Side-chain replacements in a minibinder against a VOC domain-containing protein

The target was a VOC domain-containing protein from Actinomycetes: MASPLISDIAHSGLTVADLDDALVLWCSGLGFVLERTFTLDAEVTAATTGVRGAVIHAATVTLGPHRVELLQYDPPRLLESAGSPAQVGMVHIALTVSDLDRVLELCARHGWRPVGTPHRMKGGARAGTRIIYLEGALGGFLELIAPPQLP

The starting design was a 78-residue minibinder: SSNPPYDVKRVKKKVLRLAAEAALPQLTNPEDKAITEQAIAILSPGGDEGDNLEDKEEGFRLYLEAVARVRAREAAAQ

Predicted starting complex, target first:
């Protein structure tokens, strides 16, 4: 069997301000499994990311087949502005949740604020689904998707 | 090819313990539970003086053993 050019999506990367805080949210709060921790020194970081003068402290967390890589740069690189999910090239991670209000509370304790009030889809294939984006205090976006609960 | 070395130095012992504690109720296999409980015990000295590297490395290694066992069974079942 010929090998495909792309064999897998290895992970989604999310740069965070504080790796310990992120691990509390993602593992203890959201139920992801901590898989690995590592550090990339400044030489490797510059060679692989183009970011000079920084070390990366990182961890991977998993849920089923999905992997998120949480990265803390030291020193941090903050966005010049708050950013927008409409900026070309912006990416986000979307999480399907069973209890939207609980996940909102958990994320808020860790600096993830909803951009507004969750929207309930009125029609179509997603009728009854509630959706909201979260903005990280220092940038970045998550999306929460709560399908309607069935009896 | 090469992977970066594991480095728990920058992760607090409490955070590693909380991750292991979060995993424990999801486990059904008794050996996985026992390994995870052992990891939690090693990671459980309280307060600031509990954040030594030897405990973090030993506890995390045991925790990862349990994770690997779970993943192997999940892969075999699919």
């Amino acid at each position: 069997m010929a090998s495909p050019l792309i064999s897998d999506i290895a992970h989604s990367g999310l740069t965070v301000a504080d790796l310990d805080d992120a691990l509390v949210l993602w593992c203890s709060g959201l139920g992801f499994v901590l898989e690995r921790t590592f550090t990339l020194d400044a030489e490797v970081t510059a060679a692989t990311t183009g970011v000079r003068g920084a070390v990366i402290h990182a961890a991977t967390v998993t849920l089923g087949p999905h992997r998120v890589e949480l990265l803390q740069y030291d020193p941090p690189r903050l966005l010049e502005s708050a950013g927008s999910p409409a900026q070309v090239g912006m990416v986000h991670i979307a999480l399907t949740v069973s209890d939207l209000d609980r996940v909102l509370e958990l994320c808020a304790r860790h600096g993830w604020r909803p951009v507004g009030t969750p929207h309930r889809m009125k029609g179509g294939a997603r009728a009854g689904t509630r959706i909201i984006y979260l903005e990280g205090a220092l940038g970045g976006f998550l999306e929460l998707i709560a399908p309607p609960q069935l009896p | 090819s090469s992977n970066p070395p594991y480095d728990v130095k920058r992760v607090k012992k409490k955070v590693l313990r909380l991750a292991a504690e979060a995993a424990l109720p999801q486990l059904t296999n008794p050996e996985d539970k026992a390994i995870t409980e052992q990891a939690i015990a090693i990671l459980s000295p309280g307060g600031d003086e509990g954040d030594n590297l030897e405990d973090k490395e030993e506890g995390f290694r045991l925790y990862l053993e349990a994770v690997a066992r779970v993943r192997a069974r999940e892969a075999a079942a699919q």

All structures and binding effects described here were computed, not measured.

The first mutant, p.Ala19Phe, gave a large predicted loss against the starting design, our initial reference. In the binder's first helix, Ala19 had nestled against target Cys27 and Leu34. With phenylalanine, the binder could not be placed reliably, which suggested too little room for a ring.

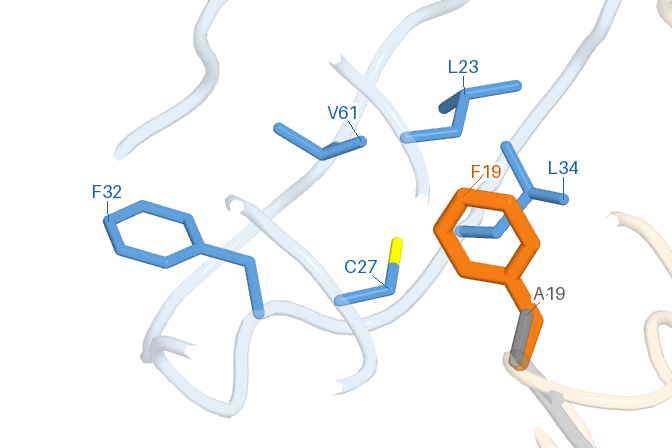
Replacement p.Ala19Phe overlaid on the reference pose near target Leu23, Cys27 and Leu34, with the old side chain gray, the new one orange and target residues blue. The close-ups each come from a single predicted structure, whose polar contacts are dashed; the discussion ignores those that don't recur across predictions.

Next came p.Phe60Tyr, p.Tyr63Phe and p.Arg71Asp, and the modelled interaction got much weaker. In the binder's third helix, Phe60 had rested on target Leu34 and Thr37, Tyr63 had hydrogen-bonded to the backbone of that leucine, and Arg71 had formed a salt bridge with target Glu35. No dependable pose emerged. An added hydroxyl, a missing hydroxyl or an acid facing an acid could each have been responsible.

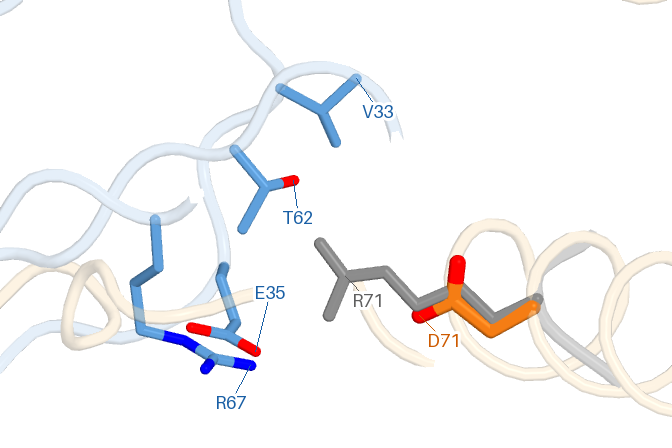
Replacement p.Arg71Asp overlaid on the reference pose, with target Glu35, Thr62 and Arg67.

Combining p.Leu18Val with p.Phe60His was predicted to weaken binding greatly. Binder Leu18 had only grazed target Val24 and Ser28, whereas Phe60 had covered target Leu34. The mutant's placement was uncertain, but polar histidine may have suited that hydrophobic contact poorly, and valine is less favorable than leucine in a helix.

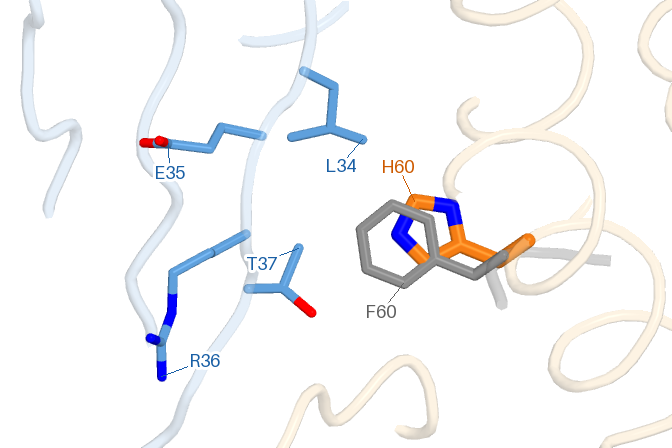
Replacement p.Phe60His with target Leu34 through Thr37.

With p.Ala19Ile, p.Ala22Thr and p.Leu64Asn, predicted binding was sharply reduced. Binder Ala22 had brushed target Cys27 and Ser28, and binder Leu64 had brushed target Glu35. No trustworthy complex emerged. Crowding of target Cys27 and Leu34 by isoleucine would fit the earlier phenylalanine result, although the other replacements could have contributed.

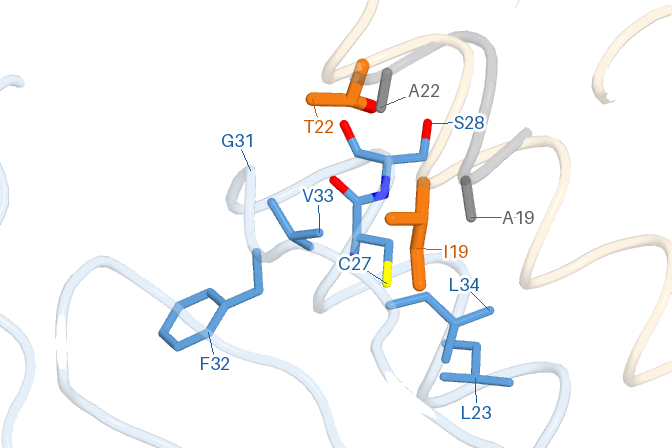
Replacements p.Ala19Ile and p.Ala22Thr overlaid on the reference pose, with target Cys27, Ser28 and Leu34.

On its own, p.Tyr63Val produced a large predicted loss. The binder's tyrosine had both leaned on target Leu34 and hydrogen-bonded to its backbone. Valine has neither the reach nor the hydroxyl, which probably explained why the binder no longer found a convincing position.

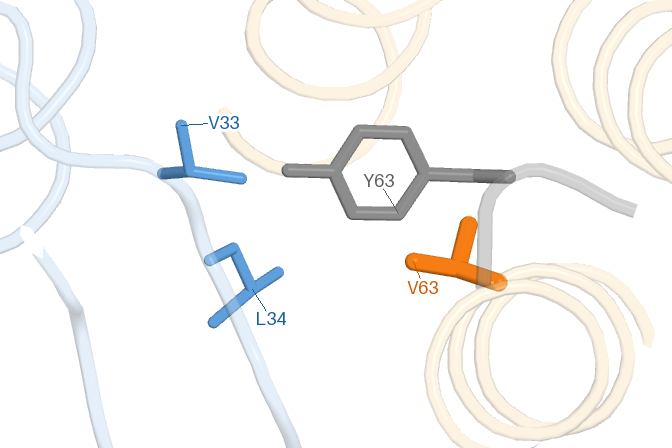
Replacement p.Tyr63Val with target Val33 and Leu34.

The pair p.Arg10Val and p.Leu16Ala was expected to reduce affinity severely. Arg10, in the binder's opening loop, had lain against target His57, while Leu16, in its first helix, had just reached target Leu34. Both side chains became shorter, but without a reliable pose or separate mutants, neither could be singled out here.

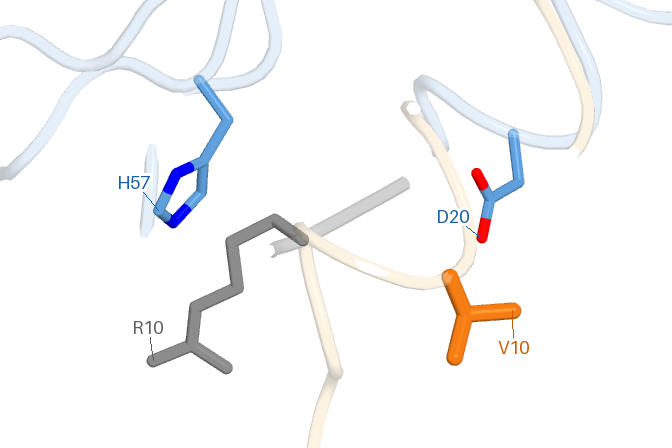
Replacement p.Arg10Val overlaid on the reference pose, with target Asp20 and His57.

After p.Leu16Phe and p.Leu64Ile, the modelled interaction was far weaker. These binder leucines had made only glancing contact, with target Leu34 and Glu35 respectively, yet the mutant could not be positioned with confidence. Such light contacts did not explain the loss; since both replacements stayed hydrophobic, shape may have mattered.

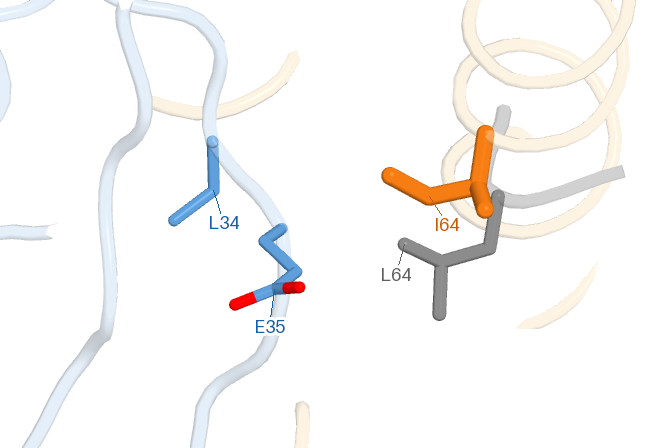
Replacement p.Leu64Ile with target Leu34 and Glu35.

The replacement p.Pro25Lys was predicted to strengthen binding, and this mutant became the reference. Neither residue kept a consistent contact with the target, although binder Val15 now reached target Val24. Proline cannot donate a backbone hydrogen bond, so removing it may have steadied the binder's first helix.

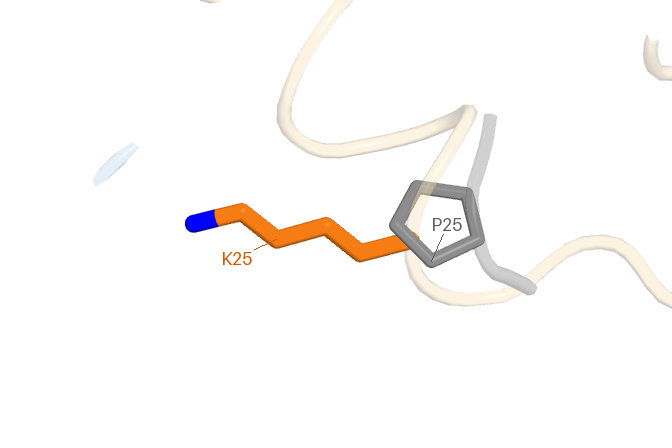
Replacement p.Pro25Lys, with no target residue close enough to draw.

Adding p.Lys33Val and p.Gly50Asp brought a predicted gain, and both were carried forward. Binder position 33, in the second helix, and position 50, in a loop, had no lasting target contact before or after. Binder Val15 even lost its contact with target Val24. The interface thus offered no explanation, leaving fold stability or a more negative overall charge as possibilities.

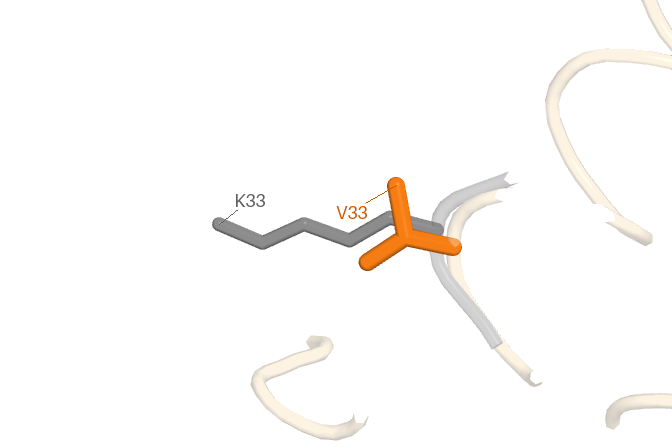
Replacement p.Lys33Val, with no target residue near enough to show.

Against this new reference, p.Pro5Ile with p.Arg71Lys left predicted binding essentially unchanged, and neither was kept. Binder position 5 gave up faint contacts with target Arg36 and Thr37. Binder Lys71 preserved the salt bridge to target Glu35 and remained near the like charge of target Arg67, but lost the hydrogen bond to target Thr62. Meanwhile binder Phe60 regained a contact with target Thr37, perhaps offsetting these losses.

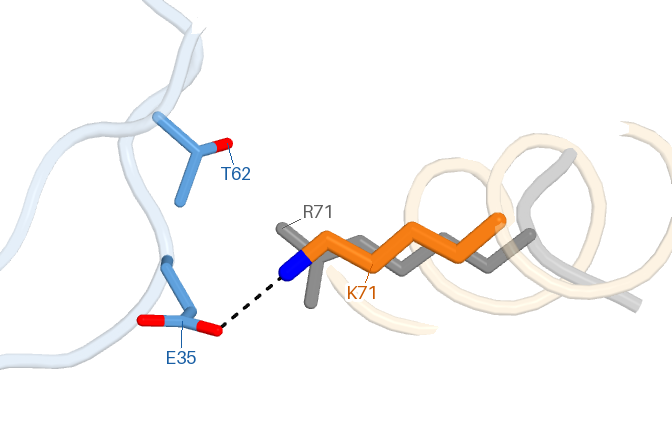
Replacement p.Arg71Lys with target Glu35 and Thr62.

A large predicted loss followed p.Val15Leu and p.Leu64Ile. Binder Val15 had fitted against target Asp20 and Leu23, where a longer side chain might have been crowded, though no secure pose was available to show it. Binder Leu64 had only skimmed target Leu34 and Glu35, but isoleucine there had also featured in an earlier loss, so it remained a suspect.

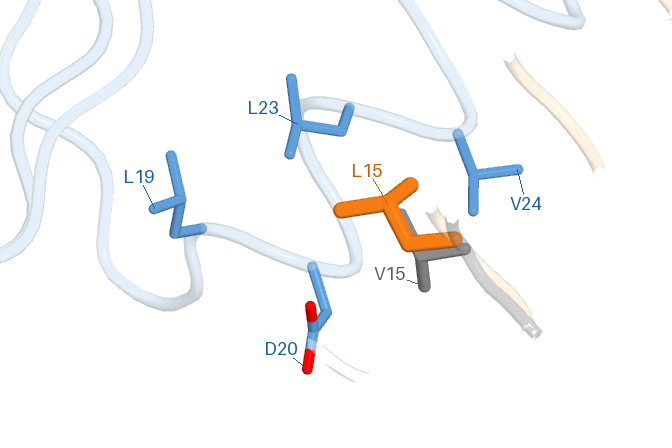
Replacement p.Val15Leu overlaid on the reference pose, with target Asp20, Leu23 and Val24.

The mutant carrying p.Val11Thr and p.Tyr63Ile was expected to have greatly reduced affinity. Binder Val11 had sat on target Leu23 and Thr37, and threonine brought a hydroxyl to that largely nonpolar spot. Isoleucine, like valine before it, could not reproduce the tyrosine's hydrogen bond to target Leu34. Losing the tyrosine may have been enough, although the new arrangement was unresolved.

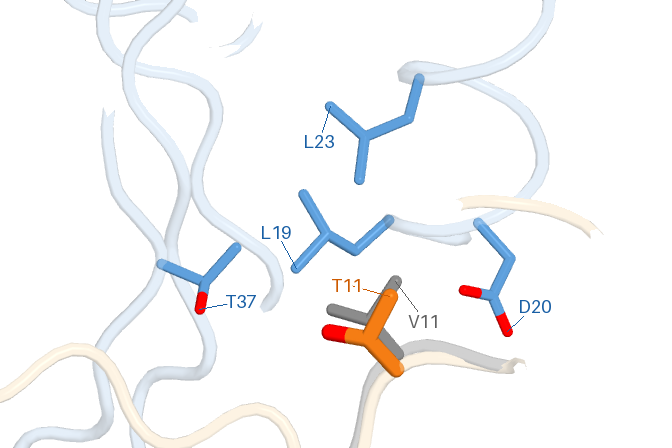
Replacement p.Val11Thr overlaid on the reference pose, with target Leu23 and Thr37.

With p.Pro45Lys, p.Leu62Ile and p.Arg71Gln, predicted binding was improved, and all three entered the reference. Binder positions 45 and 62 had no persistent target contact in either form. Binder Gln71 traded the salt bridge with target Glu35 for a hydrogen bond and gave up target Thr62, but it also removed a positive charge from beside target Arg67. That relief may have helped, although no mutant isolated it. Elsewhere, binder Val15 and Phe60 picked up target Val24 and Thr37, respectively, while binder Val11 and Val67 let go of target Thr37 and Val33.

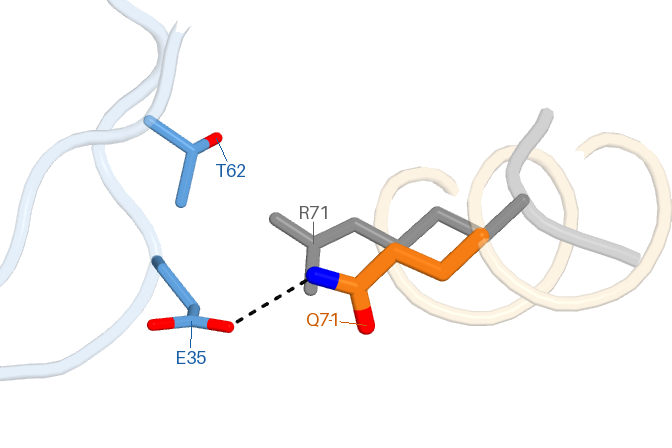
Replacement p.Arg71Gln with target Glu35 and Thr62.

Together, p.Asp7Ala, p.Phe60Met and p.Leu64Phe left the modelled interaction about as strong, and the reference stood. Binder Asp7 had hydrogen-bonded to target Thr37 and Thr39; alanine lay against target Thr37 and Phe38, with a backbone hydrogen bond to Thr39. Binder Met60 scarcely reached target Leu34, and binder Gln26 lost its bond to the backbone of target Gly31. Compensation may have come from binder Phe64 settling on target Glu35 and Arg36, and from binder Ala22 and Val67 meeting target Cys27 and Glu35.

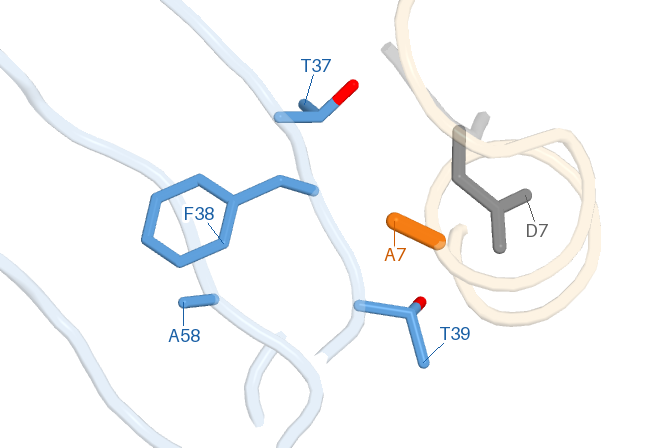
Replacement p.Asp7Ala with target Thr37, Phe38 and Thr39.

Pairing p.Ala22Met with p.Phe60Ile was predicted to weaken binding. Binder Met22 made fuller contact than alanine had, spreading over target Cys27, Ser28 and Gly31. Binder Ile60, however, lost target Thr37 and hardly met Leu34. The missing ring plausibly cost more than the methionine added, though their effects were not separated.

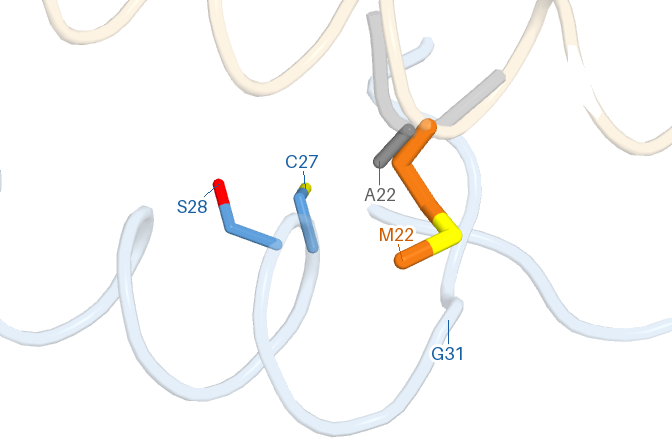
Replacement p.Ala22Met with target Cys27, Ser28 and Gly31.

Made alone, p.Leu16Ala caused a large predicted loss. The binder's leucine had only a marginal contact with target Leu34, and alanine had no steady one. That seemed too little to explain the result, so leucine may have supported the binder's own fold. This replacement could also have accounted for the earlier loss alongside p.Arg10Val.

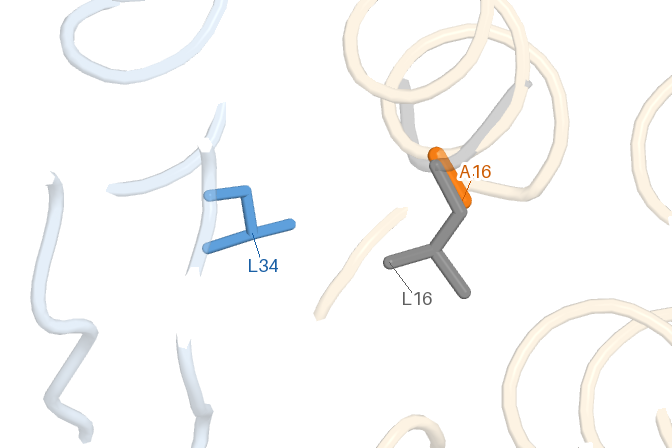
Replacement p.Leu16Ala with target Leu34.

The best design overall carried p.Pro25Lys, p.Lys33Val, p.Pro45Lys, p.Gly50Asp, p.Leu62Ile and p.Arg71Gln. Its interface was modelled with confidence, and its predicted binding was greatly improved over the start.

Its sequence was: SSNPPYDVKRVKKKVLRLAAEAALKQLTNPEDVAITEQAIAILSKGGDEDDNLEDKEEGFRIYLEAVARVQAREAAAQ

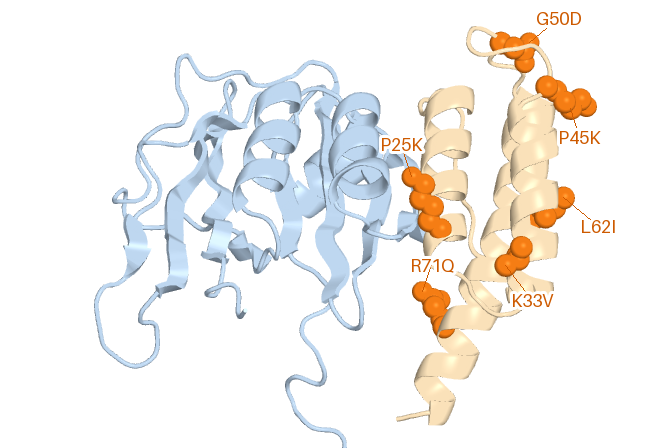
The final complex, with the target pale blue, the binder pale orange and side chains that differ from the start as orange spheres.

What, then, did this target want? The predictions favored a binder that surrounded target Leu34 with a small Ala19, a hydrophobic ring at Phe60 and a Tyr63 able to bond to the target backbone. Compact binder Val11 and Val15 covered target Leu23. In the binder's opening loop, Asp7 paired with the target strand at Thr37 to Thr39, while Arg10 and Lys12 met target His57 and Asp20. Neutral binder Gln26 and Gln71 supplied hydrogen bonds to target Gly31 and Glu35.

Within the binder, the predictions argued against enlarging Ala19, replacing Tyr63 or treating Leu16 as dispensable. Mutants with a more polar ring or isoleucine at position 60, or an acid at 71, also fared poorly, always alongside other replacements, whereas methionine at 60 was tolerated in one combination. The predicted gains came from keeping the central contact residues and making replacements mostly away from the interface.